A phenylalanine on a surface loop, with acidic and basic side chains nearby, marks this site on an FCP1 homology domain-containing protein from core chlorophytes. The binder is a 77-residue minibinder. Every structure and every effect on binding described here is a computer prediction, with nothing measured.

Target (possibly a single domain): MTAAGPAGNVPGQQPVILMDIMDTIVSDPFFEHMPRFFNLTFKELLAAKHPTAWVEFENDHITQQQLFDKFFADGRQFDGQALIEHMVEHYRYIDGMPELLQRLKQAGYTMHAMSNYPMWYKLIEQKLQLSQYLDWTFVSCTGPMRGLRKPAPAAFEAVTSHLQLPPQQLVFVDDRQPNVDAAAQAGMAAVLFTGTDALEQRLQQLGLEF

Starting binder: SREIREQIRSLERKLMYLSTNMDEVKRYRDLSDDDDDDDDDDDDEADREFFESYFQQLRALYQYYLKQLQKLILQNQ

Here is the predicted structure of the unmutated complex.
Amino acid sequence: MTAAGPAGNVPGQQPVILMDIMDTIVSDPFFEHMPRFFNLTFKELLAAKHPTAWVEFENDHITQQQLFDKFFADGRQFDGQALIEHMVEHYRYIDGMPELLQRLKQAGYTMHAMSNYPMWYKLIEQKLQLSQYLDWTFVSCTGPMRGLRKPAPAAFEAVTSHLQLPPQQLVFVDDRQPNVDAAAQAGMAAVLFTGTDALEQRLQQLGLEF
Amino acid sequence: SREIREQIRSLERKLMYLSTNMDEVKRYRDLSDDDDDDDDDDDDEADREFFESYFQQLRALYQYYLKQLQKLILQNQ
């Protein structure tokens, strides 16, 4: 008797999938494209930027205008709207992800975002319409996870509390090892994202049928 | 008090922001090393020195805020 076997062996029971967004579903333009907007190398951008402003913005602790005002430690000004437009130009799906997400959706899996990202997640949604596949439930700047972020345990506790599910019924996918480790420590089935084909294989090894 | 709890939360946020950035600096260093097909040892050493120096600056600021938080907690039990 295999009542506690893979999800396909338990009638009506499927795991819920928590999906990282940046560099898992959507390419993150921060590393390559944001420095280009400023005509800086990445190292020059790191040296010039405020040490905490971006993370403050991701957690909804400062407004967008406050981000622009404090982005550079030396107070240099720039066209914030043009920066936003530059970033939006470079949001794109990671190759193969729309097809994989469609197959998971068609198989009936519920998928939620779990993302450390600022209010610009709305611009990603406007351009790429991830909501056709998943719900934008857990973002560090809004909703049940507002002000919390991976890999802090409190972020994962906010997820299980909101969903009213034990962590053992959750599959967590993220491109960052510290986030994967934290999800596993919380009791979730955690998968490191290294590419679409590898993700598909790993989900099937965990027993998801799609 | 409410004021004290808000000061504690503010310092905890600053520590979290700095810890996050310190972890990102480690990641950026690892990405720079992995993506370089041109095996120039001088560039590798300069990159390593840059990220180490930047990391130490963040760590110093983190330790400053940690001391402020510890002082506030001790003063207020």
């Amino acid at each position: 008797m295999t009542a506690a076997g893979p999800a396909g062996n338990v009638p009506g029971q499927q795991p819920v999938i928590l999906m990282d967004i940046m560099d898992t579903i959507v390419s993150d333009p921060f590393f390559e494209h944001m420095p280009r907007f400023f005509n800086l190398t990445f190292k020059e951008l790191l040296a010039a930027k405020h040490p905490t402003a971006w993370v403050e913005f991701e957690n909804d602790h400062i407004t967008q205008q406050q981000l622009f005002d404090k982005f550079f430690a030396d107070g240099r000004q720039f066209d914030g709207q043009a920066l936003i437009e530059h970033m939006v130009e470079h949001y794109r799906y990671i190759d193969g992800m729309p097809e994989l997400l469609q197959r998971l959706k068609q198989a009936g899996y519920t998928m939620h975002a779990m993302s450390n990202y600022p209010m610009w997640y709305k611009l990603i949604e406007q351009k790429l319409q991830l909501s056709q596949y998943l719900d934008w439930t857990f973002v560090s700047c809004t909703g049940p996870m507002r002000g919390l972020r991976k890999p802090a345990p409190a972020a994962f506790e906010a997820v299980t509390s909101h969903l009213q599910l034990p962590p053992q019924q959750l599959v967590f996918v993220d491109d960052r090892q510290p986030n994967v480790d934290a999800a596993a420590q919380a009791g979730m089935a955690a998968v490191l994202f290294t590419g679409t084909d590898a993700l598909e294989q790993r989900l099937q090894q965990l027993g998801l049928e799609f | 008090s409410r004021e004290i709890r808000e000061q504690i939360r503010s310092l905890e946020r600053k520590l979290m922001y700095l810890s996050t950035n310190m972890d990102e600096v480690k990641r950026y260093r690892d990405l720079s090393d992995d993506d370089d097909d041109d095996d120039d040892d001088d560039d590798d050493e300069a990159d390593r020195e840059f990220f180490e120096s930047y990391f130490q600056q963040l760590r110093a600021l983190y330790q400053y805020y940690l001391k402020q938080l510890q002082k506030l907690i001790l003063q207020n039990q």

That phenylalanine is the target's Phe31, which lines a hydrophobic patch with Phe30, Phe42 and Leu46. The binder's first helix runs from the target's His61, past Thr52 and Arg176, to this patch, while its second helix covers the target's Lys43 and Leu46. Mutations are always in the binder, and each trial is compared with the baseline, the best design so far.

Trial 1, Glu24Trp, is predicted to be harmful. The first-helix glutamate forms a salt bridge with the target's Arg176, which a bulky, neutral indole cannot replace. The variant has no reliable placement on the target, so its contacts are unknown.

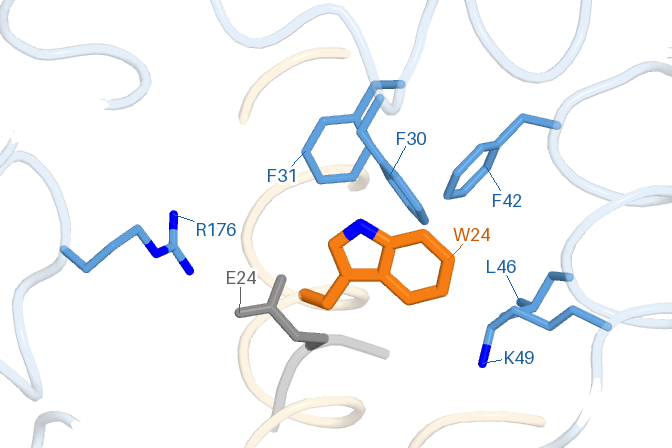
Glu24Trp near the target's Phe30, Phe31 and Arg176, with the old side chain gray, the new one orange and target residues blue. Only one of the repeated predictions is pictured each time, with dashes for its possible hydrogen bonds; the text counts only contacts that most of the models share.

In trial 2, Tyr17Val/Phe50Tyr/Tyr54Leu scores far below the baseline. Tyr17 lies against the target's Thr52, Val55 and Glu56 and hydrogen-bonds to His61. On the second helix, Phe50 and Tyr54 cover the target's Leu46, with Tyr54 also bonding to its backbone. Valine and leucine cannot make those side-chain hydrogen bonds, but with no dependable model, the blame cannot be assigned.

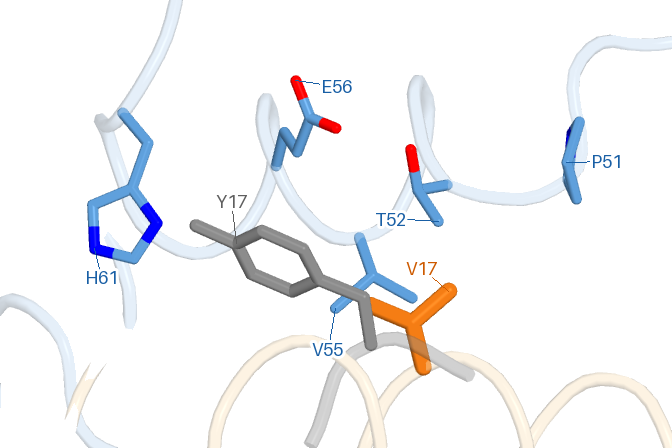
Tyr17Val beside the target's Thr52, Val55, Glu56 and His61.

Tyr28Ala/Phe50Lys, trial 3, is predicted to be very harmful. Tyr28 reaches from the first helix across the target's hydrophobic patch, and Phe50 rests on its Lys43, Leu46 and Ala47. Alanine probably leaves the patch uncovered, while lysine would bring a positive charge toward Lys43. No convincing complex emerges.

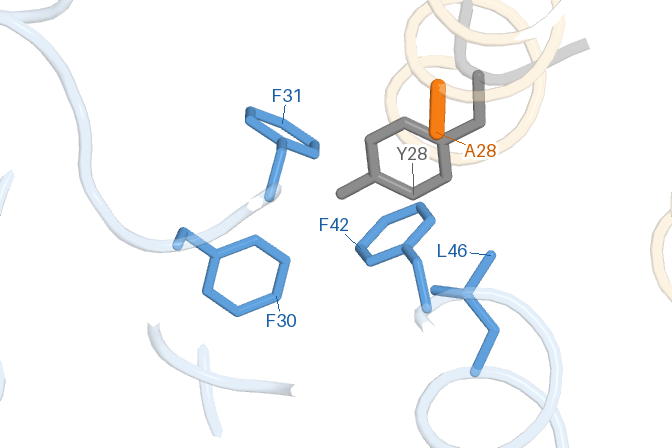
Tyr28Ala with the target's Phe30, Phe31, Phe42 and Leu46.

Trial 4 makes Leu18Phe/Asn21Glu/Lys26Gln, all in the first helix, and scores far above the baseline. Leu18 touches the target's Thr52, whereas the broader phenylalanine covers Pro51 too. Position 21 trades a hydrogen bond to the target's Pro51 backbone for a salt bridge with Lys49, and the binder's Tyr54 moves its hydrogen bond to that same lysine. Position 26 makes no lasting contact either way. Wider packing and charge pairing plausibly explain the gain, though neither is tested alone. All three mutations enter the baseline.

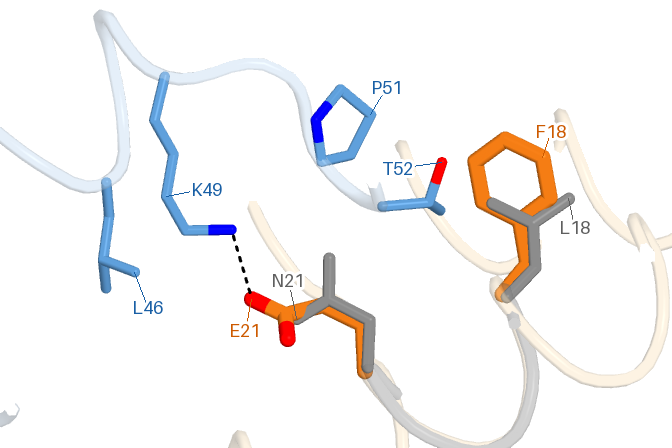
Asn21Glu and Leu18Phe beside the target's Lys49, Pro51 and Thr52.

Met16Ser/Phe50Trp/Phe51Glu, in trial 5, falls far below this new baseline and cannot be placed with confidence. Met16 only grazes the target, but both phenylalanines press on its Lys43 and Leu46. Tryptophan may crowd that surface, and glutamate is a poor cover for a leucine.

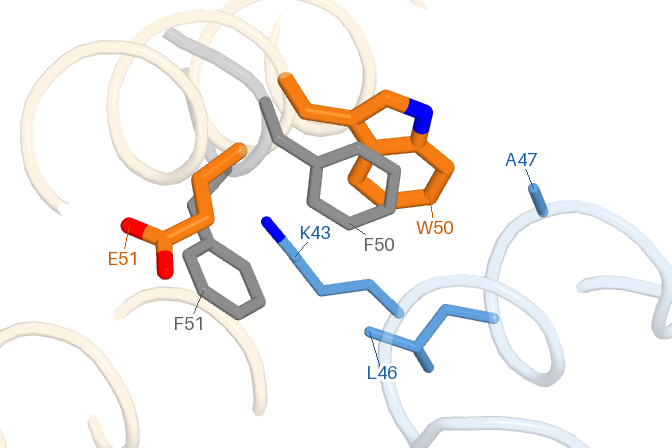
Phe50Trp and Phe51Glu, overlaid on the earlier pose, with the target's Lys43, Leu46 and Ala47.

Trial 6, Asp30Glu, is predicted to be harmless but no improvement. Neither acid holds a steady contact with the target from this first-helix position, which fits the lack of effect. The baseline keeps aspartate.

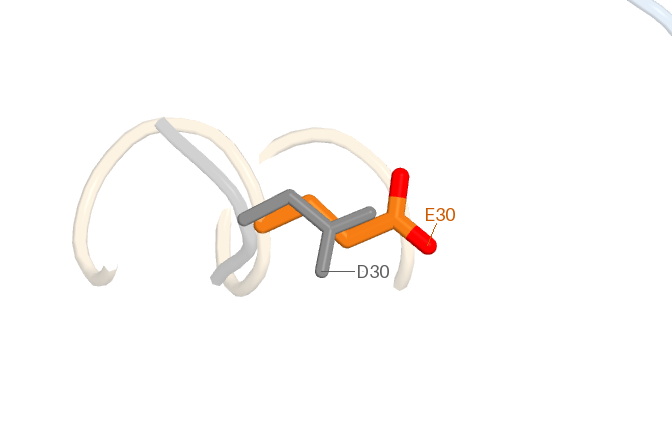
Asp30Glu, with no target residue near enough to draw.

With Met16Val/Phe18Tyr/Phe50Leu, trial 7 scores far below the baseline. Valine is a weaker helix former than the peripheral Met16, tyrosine adds a hydroxyl to the ring on the target's Pro51 and Thr52, and leucine offers less surface to its Lys43 and Leu46. Any of these could matter, and the model is too uncertain to say which.

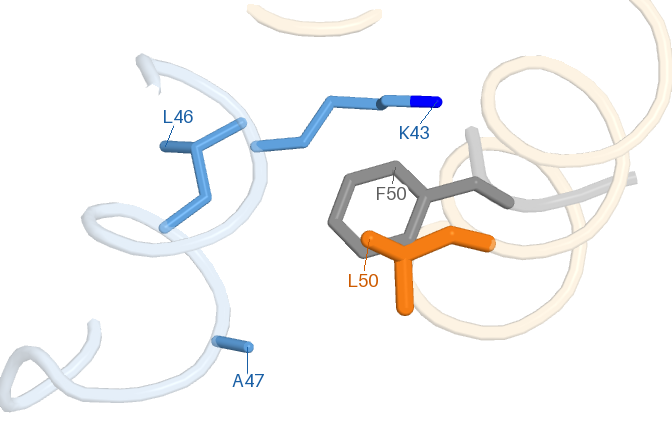
Phe50Leu, overlaid on the earlier pose, with the target's Lys43, Leu46 and Ala47.

Trial 8, Leu31Phe/Asp47Glu, is predicted to be very harmful. The binder's Leu31 leans on the target's Phe31, and Asp47, on the second helix, pairs with its Lys43. Both mutations keep the chemistry but enlarge the side chain, so fit may be the problem. With no trustworthy pose, that remains a guess.

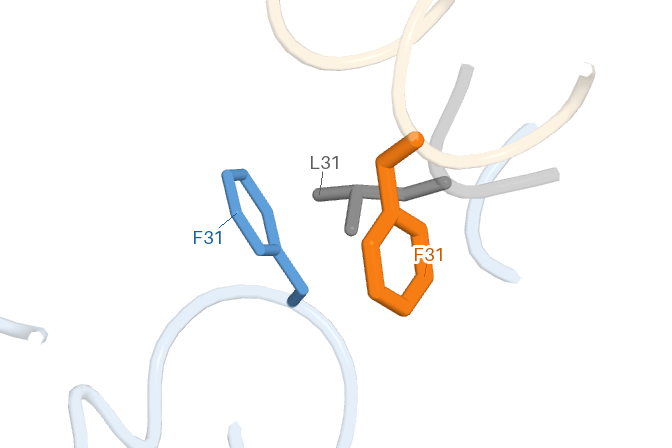
Leu31Phe beside the target's Phe31.

Tyr17Asn/Leu31Lys, trial 9, is predicted to be helpful. Asparagine keeps the tyrosine's contacts with the target's Thr52 and Val55 but gives up Glu56 and His61. Lys31 still lies on the target's Phe31 and adds a salt bridge to its Asp23. Lysine seems suited to this border, with a hydrocarbon stem for the ring and a charged tip for the acid, although its contribution is not isolated. Both mutations are carried forward.

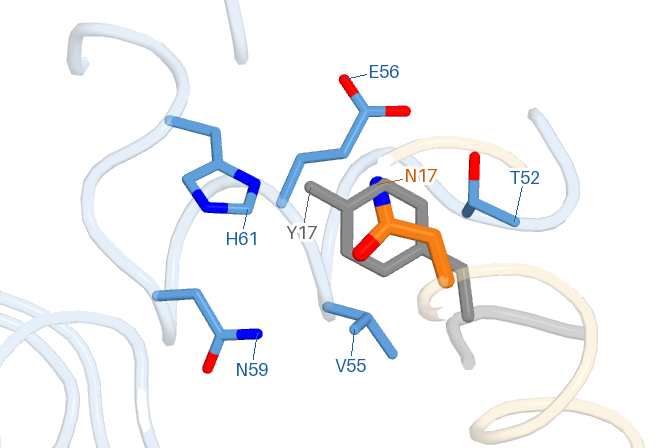
Tyr17Asn among the target's Thr52, Val55, Glu56 and His61.

In trial 10, Glu24Lys/Arg27Pro/Phe51Lys lands far below the baseline, without a credible pose. Lys24 reverses the charge that pairs with the target's Arg176. Proline removes Arg27's bridge to the target's Asp23 and probably distorts the first helix. Lys51 replaces a ring on the target's Leu46 and Lys43 with another positive charge.

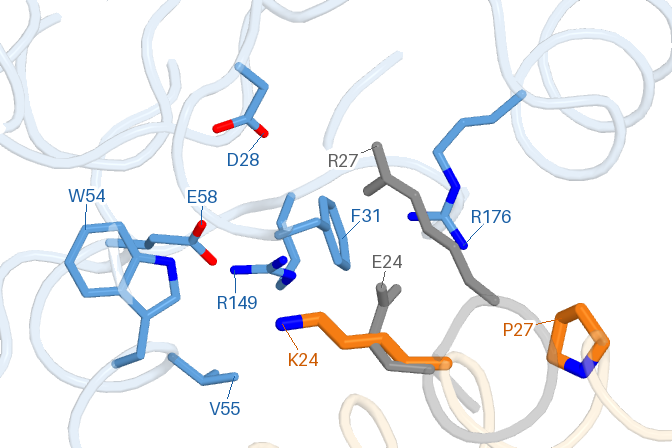
Arg27Pro and Glu24Lys, overlaid on the earlier pose, with the target's Phe31, Arg149 and Arg176.

Trial 11, Arg13His/Tyr54Ile, is predicted to be very harmful. Histidine preserves the arginine's contact with the target's His61. Isoleucine, however, only brushes the target's Leu46 and loses the tyrosine's hydrogen bond to Lys49. Position 54 is thus the likelier cause, since tyrosine supplies both reach and a hydroxyl.

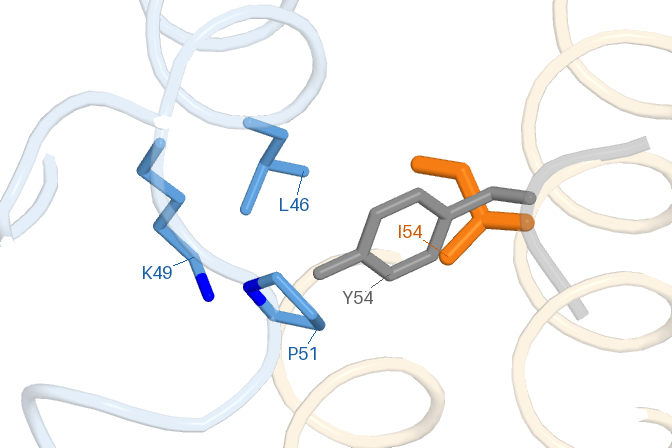
Tyr54Ile with the target's Leu46, Lys49 and Pro51.

Arg27Lys, alone in trial 12, scores above the baseline. Arginine bridges to the target's Asp23 but holds its charge close to Arg176. Lysine gives up the bridge and still lies against the target's Phe31 and Arg176, apparently with less repulsion. Around it, the binder's Asp30 now engages Arg176, and Glu24 switches from that arginine to the target's Arg149. Easing the crowded positive charge may be worth more than the lost bridge. Lys27 joins the baseline.

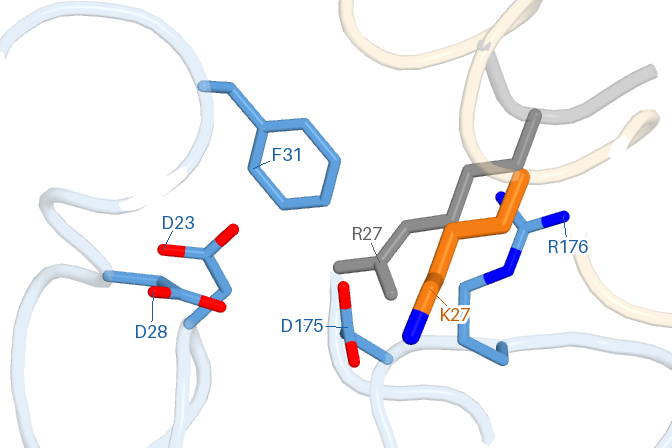
Arg27Lys near the target's Asp23, Phe31, Asp175 and Arg176.

Trial 13, Met16Leu/Tyr28Leu, scores far below the baseline and yields no reliable complex. Met16 scarcely reaches the target's His61, whereas Tyr28 spans its Phe31, Phe42 and Leu46. Leucine is hydrophobic, but probably too short to stand in for that ring.

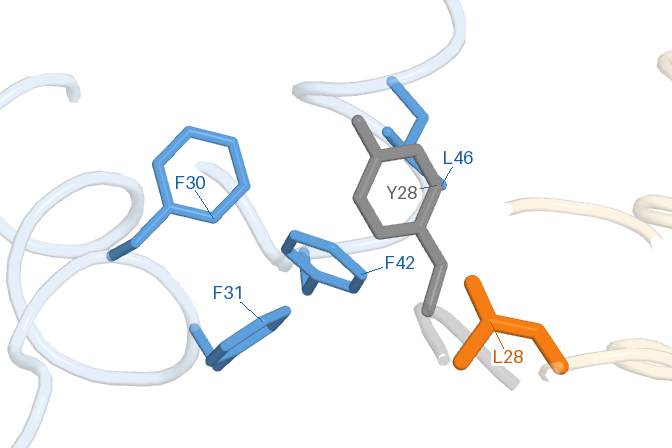
Tyr28Leu, overlaid on the earlier pose, with the target's Phe30, Phe31, Phe42 and Leu46.

Glu24Trp/Phe50Tyr, trial 14, is predicted to be very harmful. The binder adopts a different pose, with Trp24 among the target's Phe30, Phe42, Leu46, Lys49 and Trp54. The glutamate's bridge to Arg149 is gone, and Tyr50 loses the phenylalanine's hold on the target's Lys43 and Leu46. The indole seems to find hydrophobic partners at the expense of the existing interface.

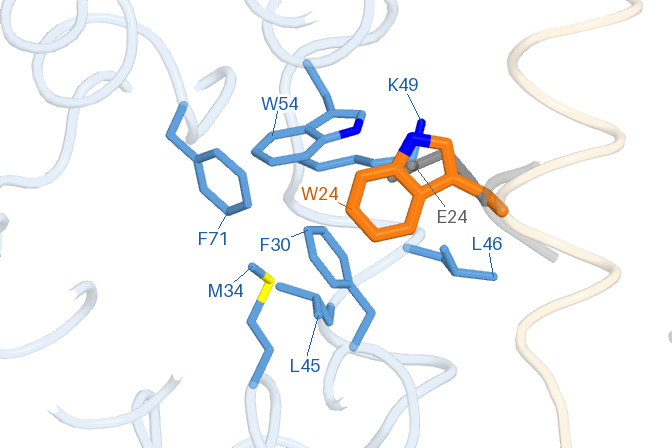
Glu24Trp with the target's Phe30, Leu46, Lys49 and Trp54, the old binder overlaid on the new pose.

Trial 15, Glu24Trp/Asp30Glu, scores below the baseline. Glu30 keeps the aspartate's bridge to the target's Arg176, while Trp24 abandons Arg149 for a pocket that includes the target's Phe30, Phe31 and Trp54. The binder shifts, gaining some contacts but losing those of its Arg13, Asn17 and Phe18 with the target's His61, Glu56 and Pro51, respectively. Tryptophan is the likely cause, as it was also unfavorable alone.

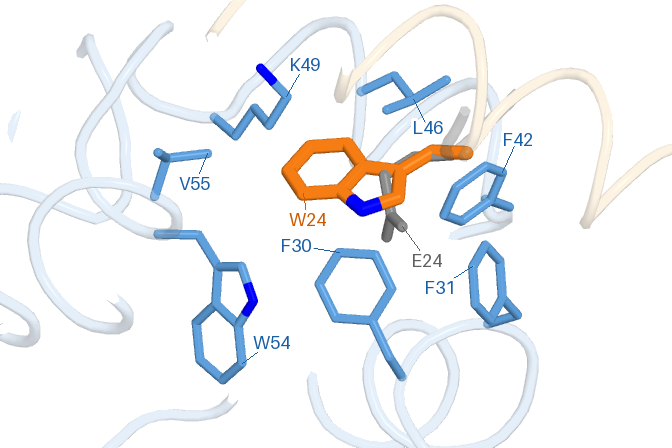
Glu24Trp with the target's Phe30, Phe31, Trp54 and Val55, the old binder overlaid on the new pose.

The best design is that of trial 12, carrying Tyr17Asn/Leu18Phe/Asn21Glu/Lys26Gln/Arg27Lys/Leu31Lys. It scores far above the start, and its interface is predicted with confidence.

Final binder: SREIREQIRSLERKLMNFSTEMDEVQKYRDKSDDDDDDDDDDDDEADREFFESYFQQLRALYQYYLKQLQKLILQNQ

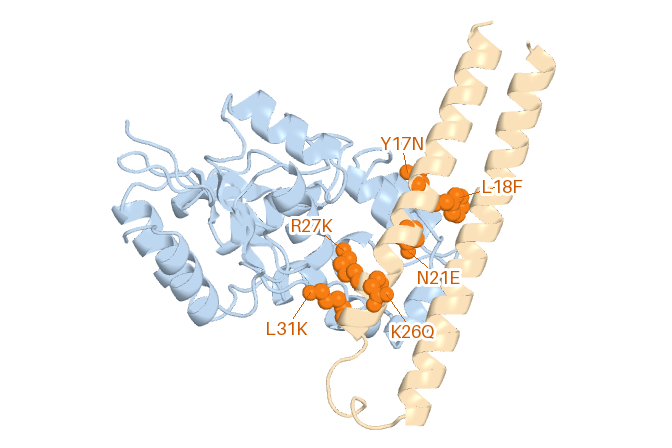
The final complex, with the target pale blue, the binder pale orange and side chains that differ from the start as orange spheres.

The predictions favor an aromatic core on the binder: Tyr28 over the target's Phe31, Phe42 and Leu46, Phe50 and Phe51 on Lys43 and Leu46, Tyr54 between Leu46 and Lys49, and Phe18 on Pro51 and Thr52. Around it they favor matched charges, with binder acids at 21, 24, 30 and 47 facing the target's Lys49, Arg149, Arg176 and Lys43, respectively. Lysines suit binder positions 27 and 31, both lying along the target's Phe31, with Lys31 reaching Asp23 and Asp175. Position 17 can be small and polar. The predictions argue against tryptophan at 24, arginine at 27 beside the target's Arg176, and replacing the core rings, although those rings were only ever replaced alongside other mutations.